A nanobody against a Mammaliicoccus thioredoxin family protein

The target is a thioredoxin family protein from Mammaliicoccus: MTKNLLFGSPTCQPCKALKEKLVDLGYEFEYVDCAETPDMAAKYGVMSTPTLIKVDENGATIKRVTGQGAAFAMAQEDK

The starting nanobody, numbered sequentially along its chain, is: QVQLVESGGGSVQAGGSLRLSCAASGSISSINAFGWFRQAPGKEREGVAALITGSGTAYYANSVKGRFTVSLDNAKNTVYLQMNSLKPEDTALYYCAAIRTTVGADGSLKFYYYWGQGTQVTVSA

Predicted structure:
Amino acid sequence: MTKNLLFGSPTCQPCKALKEKLVDLGYEFEYVDCAETPDMAAKYGVMSTPTLIKVDENGATIKRVTGQGAAFAMAQEDK
Amino acid sequence: QVQLVESGGGSVQAGGSLRLSCAASGSISSINAFGWFRQAPGKEREGVAALITGSGTAYYANSVKGRFTVSLDNAKNTVYLQMNSLKPEDTALYYCAAIRTTVGADGSLKFYYYWGQGTQVTVSA
């Protein structure tokens, strides 16, 4: 089973906008707060928020994109 | 630039203890967090513990909670990982990381990572 991780933070306006768009799209994801869990951001080498990463059952990266526009586009294709 | 040098690794029997050290130098005043990570053969690197420099708040992976303690000695610019009640599954190469976080005008976060060379921990059954 694959899953989607959305890396963001409470201060990040494009993260907030993306999160709302993903919910409206019906796209399932787990939200990761990078301010609260910097070790998770480091584990996946997240360079900035928002970053959307699809992982396999072992947590290995299948696909990743950074930025609101690219992430929404990835979610639309994946839907 | 930030330089990190780990030490303190070694071999111990299950139930034993080790303390890892990570000496930090360079432009460390702007570092927002230090972290300890580990990678076992054939596995992905995983976060073990993190320490937020401003608040002093520590975070731990569930697998190490209650056994490992991260701390910072500001006078020596050295981060420690105290590892107690060690288990064979704790065997891994342990890395120290320094994390600089900046906030853009739109509130987005940007992360800059500095890594040490790693120190080996081996726990025998």
């Amino acid at each position: 089973m694959t899953k989607n991780l959305l890396f963001g933070s409470p201060t990040c306006q494009p993260c907030k906008a993306l999160k709302e768009k993903l919910v409206d799209l019906g796209y399932e994801f787990e939200y990761v707060d990078c301010a609260e869990t910097p070790d998770m951001a480091a584990k996946y080498g997240v360079m900035s928020t928002p970053t959307l990463i699809k992982v396999d059952e072992n947590g290995a990266t299948i696909k990743r994109v950074t930025g609101q526009g690219a992430a929404f586009a990835m979610a639309q294709e994946d839907k | 630039q930030v330089q990190l040098v780990e030490s303190g690794g070694g071999s111990v029997q299950a139930g034993g203890s080790l303390r890892l050290s990570c000496a930090a130098s360079g432009s460390i005043s702007s570092i927002n967090a230090f972290g300890w990570f580990r990678q076992a053969p054939g596995k992905e690197r995983e976060g073990v513990a993190a320490l937020i420099t401003g608040s002093g708040t520590a975070y731990y992976a569930n697998s190490v909670k209650g056994r490992f303690t991260v701390s910072l000695d500001n006078a020596k610019n050295t981060v420690y990982l105290q590892m107690n009640s060690l288990k064979p599954e704790d065997t891994a190469l342990y890395y120290c990381a320094a994390i600089r976080t900046t906030v853009g005008a739109d509130g987005s976060l940007k992360f800059y990572y500095y890594w040490g060379q790693g120190t080996q921990v081996t726990v025998s059954a």

Every structure here, and every gain, loss or tie, is computed rather than measured.

We begin with asparagine in place of Ser108, in the nanobody's CDR3. This variant scores below the starting design, our running best. The serine only grazes the target's Cys12, Pro14 and Thr49, and with asparagine the complex has no reliable predicted pose. The larger side chain may be hard to fit here.

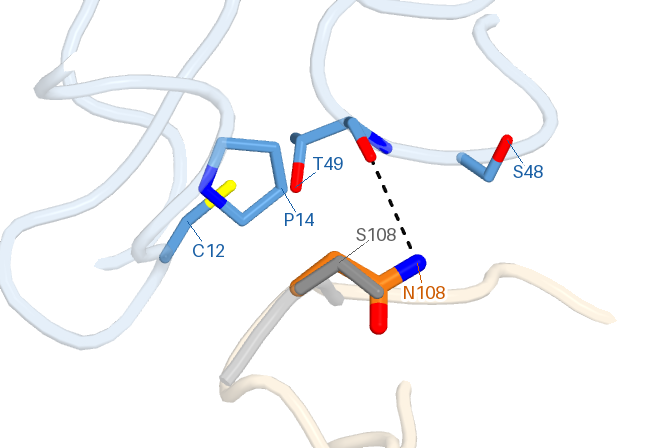
Asparagine in place of Ser108 near target Cys12, Pro14, Ser48 and Thr49, with the old side chain gray, the new one orange and the target's residues blue. Throughout, dashed lines are the polar contacts of just the one model drawn; the description keeps to bonds found in a majority of the models.

Next door, leucine in place of Gly107 also scores below the running best. The glycine's backbone hydrogen-bonds to the target's Thr11 and Cys12, whereas the leucine variant cannot be placed with confidence. Such a close approach may leave little room for a side chain.

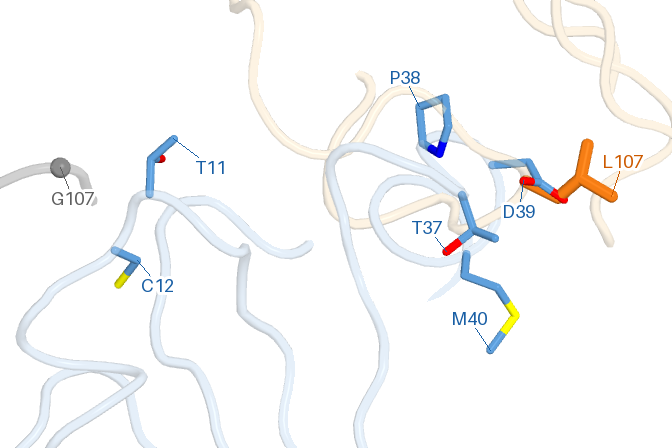
Leucine in place of Gly107, laid onto the earlier design's pose, with target Thr11, Cys12 and Thr37 through Met40.

With alanine in place of Leu109, again in CDR3, the design scores lower. Leucine rests against the target's Ser9 and Thr49, and its backbone hydrogen-bonds to Thr49. Alanine could in principle keep those bonds, yet its pose is uncertain, which suggests that the side chain's bulk matters too.

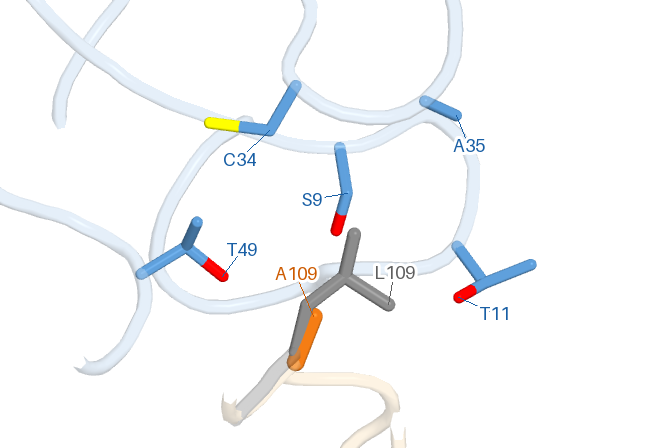
Alanine in place of Leu109, with target Ser9, Thr11, Cys34, Ala35 and Thr49.

Now take valine in place of Ile52, in CDR2, together with asparagine in place of Asp106, in CDR3. The pair scores below the running best. Ile52 lies against the target's Pro38, while Asp106 bonds backbone to backbone with target Gln13 and leans on Pro14. No dependable pose emerges, and we cannot say which mutation is responsible.

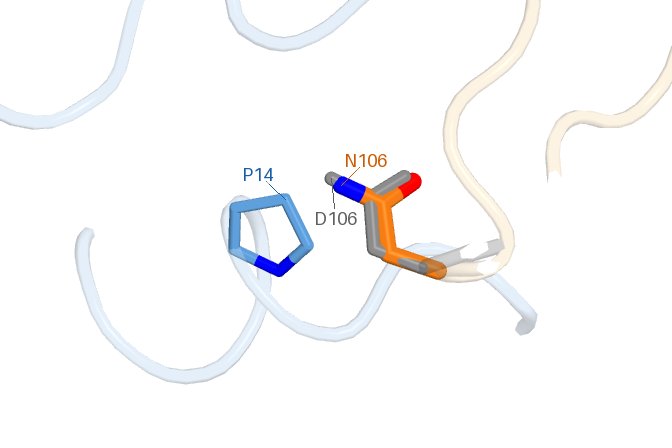
Asparagine in place of Asp106, with target Pro14.

Tyrosine in place of Phe111 scores lower as well. This CDR3 phenylalanine nestles against the target's Cys34 and the loop from Val46 to Thr49, pairing its backbone with Met47. Adding a hydroxyl leaves the binding mode unresolved, perhaps because this snug site has no space or partner for it.

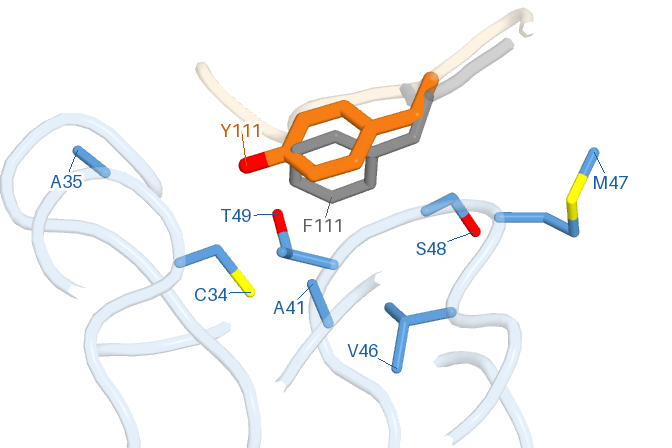
Tyrosine in place of Phe111, with target Cys34, Ala35, Ala41 and Val46 through Thr49.

Glycine in place of Asp106, combined with phenylalanine in place of Tyr113, gives a variant that scores below the running best. Tyr113, also in CDR3, hydrogen-bonds to the target's backbone at Ala41, Ala42 and Val46. Phenylalanine lacks the hydroxyl for that, and glycine gives up the side chain beside target Pro14. Either might explain why the prediction settles on no clear pose.

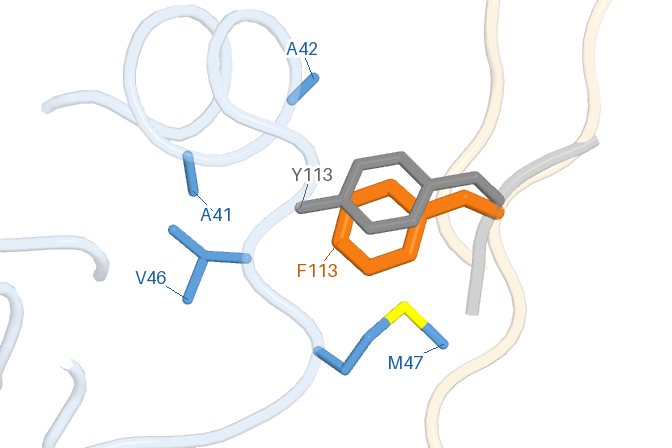
Phenylalanine in place of Tyr113, laid onto the earlier design's pose, with target Ala41, Ala42, Val46 and Met47.

Next come histidine in place of Tyr59, in CDR2, and isoleucine in place of Thr101, in CDR3. This variant scores far above the start and becomes the running best. The tyrosine hydrogen-bonded to the target's Glu36, while histidine only brushes Glu36, Thr37 and Asp39. The threonine had no lasting contact, and isoleucine just reaches target Cys34 and Pro38.

Such light touches hardly explain the gain. The interface may be settling differently: the nanobody's Ile99, Phe111 and Tyr113 now meet target Ala42, Ala41 and Gly45, respectively, although Tyr113 loses its bond to Ala42. Both mutations go forward, and neither can take the credit alone.

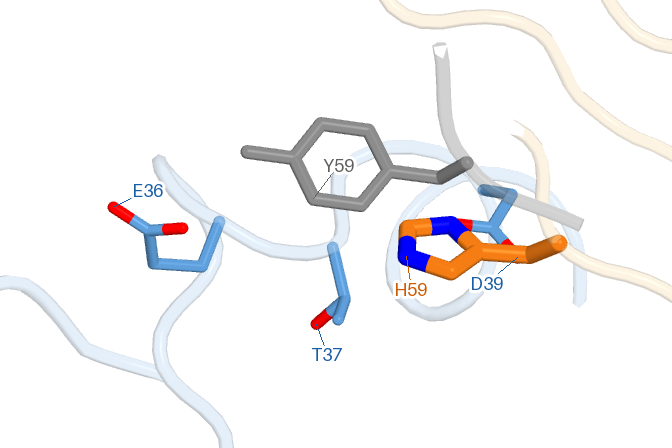
Histidine in place of Tyr59, with target Glu36, Thr37 and Asp39.

On that background, arginine in place of Ala50, in CDR2, scores below the running best. Alanine simply sits against the target's Asp39. Arginine forms a salt bridge with it and hydrogen-bonds to the backbone of Glu36. But the nanobody's Phe37 loses target Ala42 and Lys43, and its Ile99 loses Ala42. An attractive charge pair seems to come at the expense of fit along this helix.

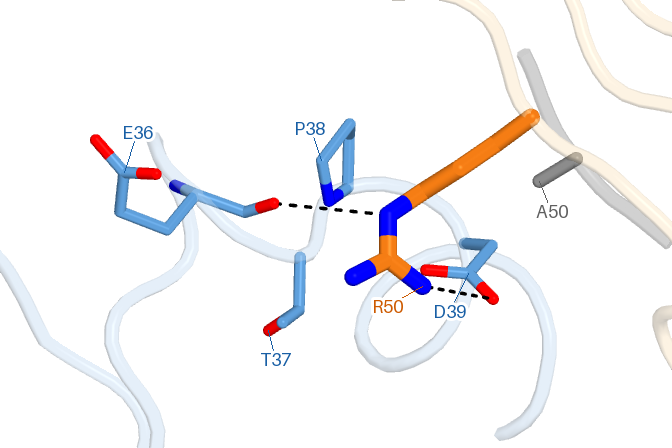
Arginine in place of Ala50, with target Glu36, Thr37, Pro38 and Asp39.

Proline in place of Gly107 scores far below the running best. The hydrogen bonds to target Thr11 and Cys12 give way to a glancing contact, and the nanobody's Asp106 loses its bond to Gln13. Proline has no backbone NH to donate. Since leucine also fared poorly, this position probably needs glycine's small size or flexibility.

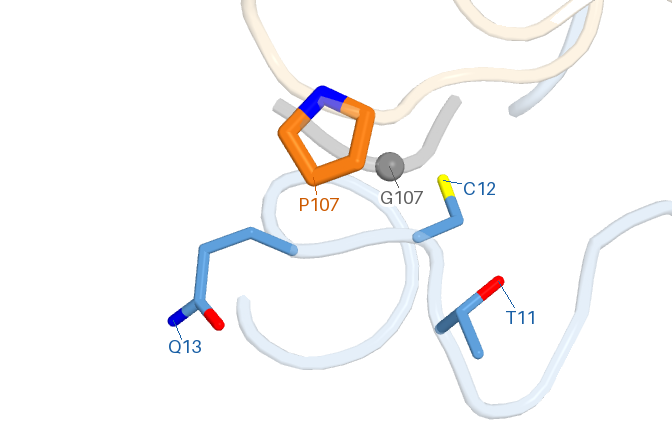
Proline in place of Gly107, with target Thr11, Cys12 and Gln13.

Moving to CDR1, leucine in place of Ala33 scores far above the running best and takes over that role. Alanine reached only the target's Pro38, whereas leucine extends along the helix to Asp39 and Ala42. The nanobody's Ala50 gains target Ala42 and Lys43, and its Ile52 gains Asp39. Meanwhile its Phe37 lets go of Ala42 and Lys43, and its Ile99 of Pro38. Leucine appears to fill a gap and seat the helix more closely against CDR2.

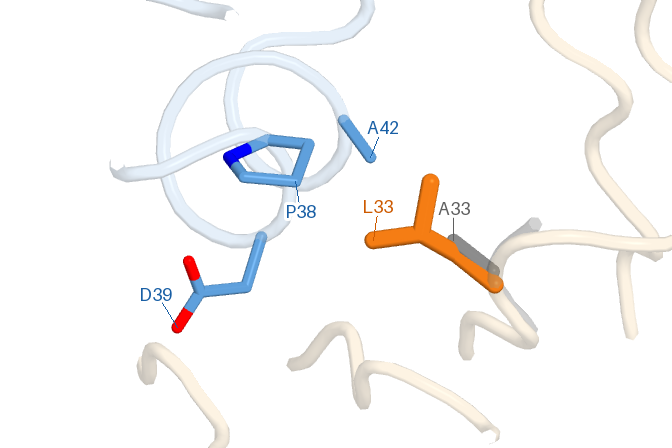
Leucine in place of Ala33, with the old binder laid onto the new pose, beside target Pro38, Asp39 and Ala42.

We now try arginine in place of His59 with leucine in place of Phe111, and the result scores far below the running best. In the running best, His59 lies against target Asp39, Met40 and Lys43, with its backbone bonded to Asp39. Arginine trades this for a salt bridge to Asp39 and a bond to the backbone of Glu36. Leucine at 111 keeps target Met47 but loses Cys34, Ala41 and Val46. Both sites shed packing, so either could be at fault.

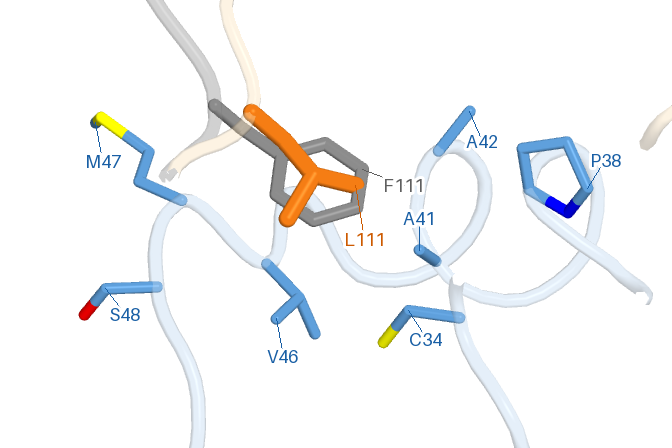
Leucine in place of Phe111, with target Cys34, Pro38, Ala41, Ala42 and Val46 through Ser48.

Threonine in place of Ala58, in CDR2, also scores far lower. Alanine scarcely meets the target's Asp39, and threonine has no persistent contact, so the local change explains little. The effect may be indirect, because the nanobody's Leu33 and Ala50 both lose target Ala42, and Ala50 loses Lys43 too.

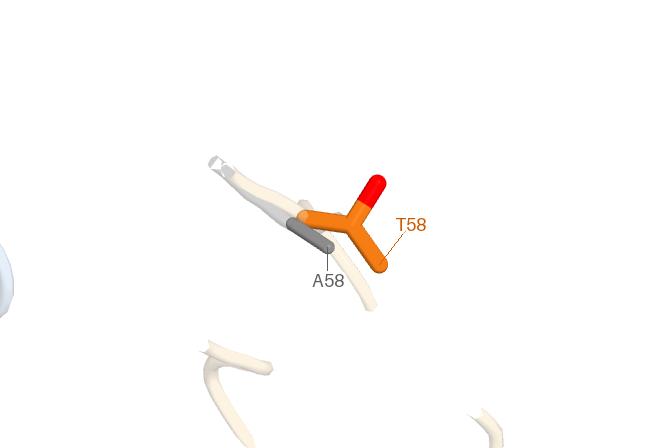
Threonine in place of Ala58, with the old binder laid onto the new pose and no target residue close enough to draw.

With phenylalanine in place of Leu33, the design scores far below the running best. The ring keeps target Pro38 and Asp39 but misses Ala42, and the contacts that the nanobody's Ala50 and Ile52 gained with leucine disappear. Shape seems to count for more than added hydrophobic bulk.

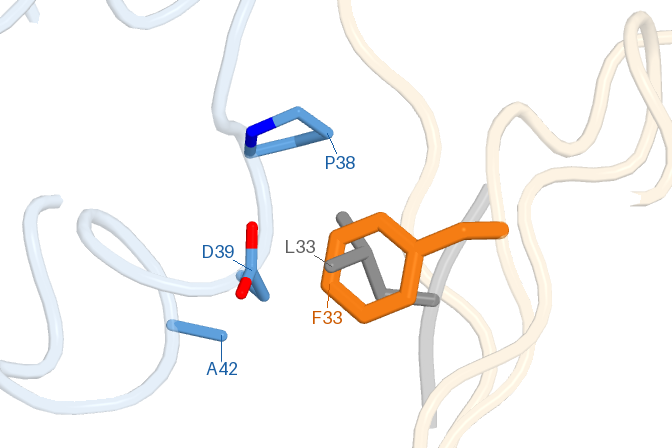
Phenylalanine in place of Leu33, with target Pro38, Asp39 and Ala42.

Methionine in place of Leu33, together with histidine in place of Leu109, likewise scores far below the running best. Methionine holds only the target's Pro38. Histidine preserves the bonds to target Thr49 and adds one to Ser9, but gives up leucine's contact with Cys34. The new hydrogen bond apparently cannot offset the lost packing, though we cannot separate the two mutations.

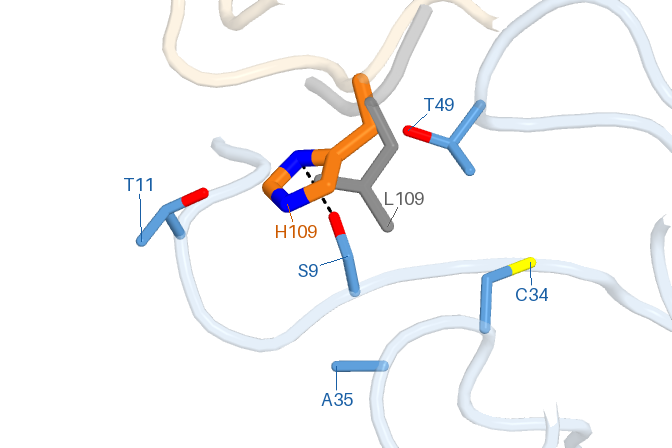
Histidine in place of Leu109, with target Ser9, Thr11, Cys34, Ala35 and Thr49.

Histidine in place of Ala58, paired with tyrosine in place of Asp106, scores far lower. Like alanine, histidine only skims target Asp39. Tyrosine keeps the backbone bond to target Gln13 but no longer rests on Pro14. The nanobody's Ala50 again loses target Ala42 and Lys43, and its Asn62 loses a bond to target Asn58. Either mutation could have shifted the pose.

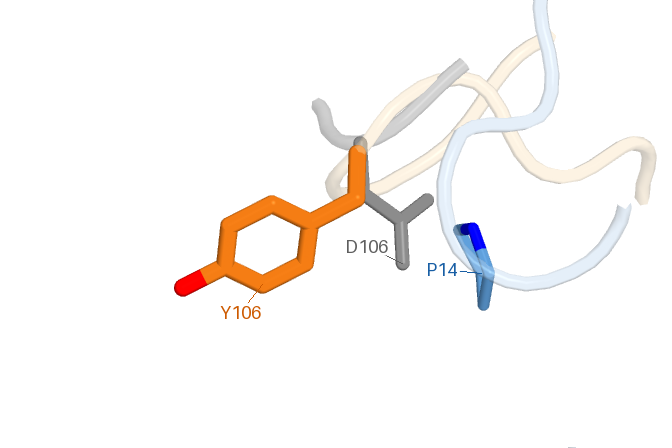
Tyrosine in place of Asp106, with target Pro14.

Alanine in place of Ser108 scores about level with the running best, so serine stays. Both residues make only faint contact with target Cys12 and Thr49. Taken with the earlier asparagine, this suggests that small size matters more here than the hydroxyl.

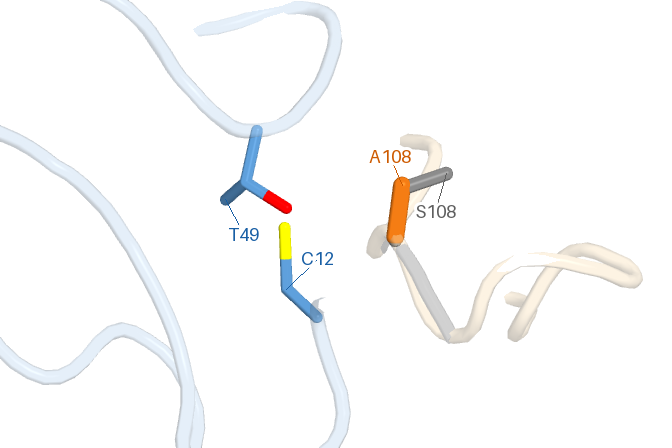
Alanine in place of Ser108, with target Cys12 and Thr49.

The best design overall carries Leu33, His59 and Ile101. It scores far above the start, and its interface is predicted with confidence.

Its sequence is: QVQLVESGGGSVQAGGSLRLSCAASGSISSINLFGWFRQAPGKEREGVAALITGSGTAHYANSVKGRFTVSLDNAKNTVYLQMNSLKPEDTALYYCAAIRITVGADGSLKFYYYWGQGTQVTVSA

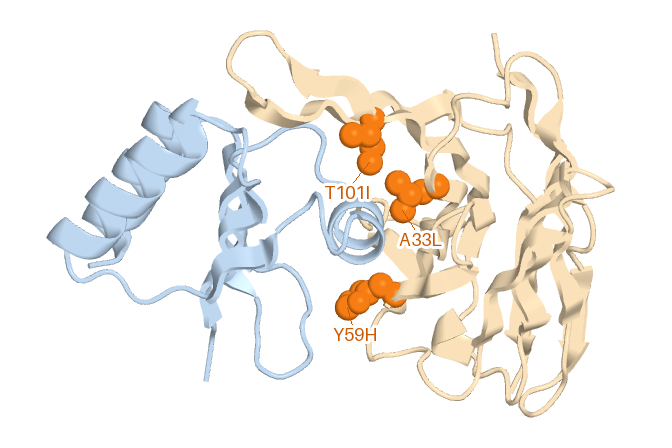
The whole final complex, with the target pale blue, the nanobody pale orange and the side chains that differ from the start as orange spheres.

So what does this target want from a binder? Along its helix from Pro38 to Lys43, the predictions favor close packing: leucine at nanobody position 33, a small alanine at 50, and Ile52 and His59 alongside, with His59 tested in company with Ile101. Against the target's Cys34 and its loop from Gly45 to Thr49, they favor the nonpolar side chains of the nanobody's Leu109 and Phe111, their backbone hydrogen bonds, and Tyr113 with its hydroxyl. Near target Thr11 to Pro14, they favor keeping Asp106, glycine at 107 and a small residue at 108.

The predictions argue against an aromatic ring at nanobody position 33, extra bulk at 58 or 107, a shortened side chain at 109 and a hydroxyl on Phe111. They also discourage reaching for target Asp39 with arginine, since both variants that make that salt bridge lose packing on the helix and score below the designs they came from.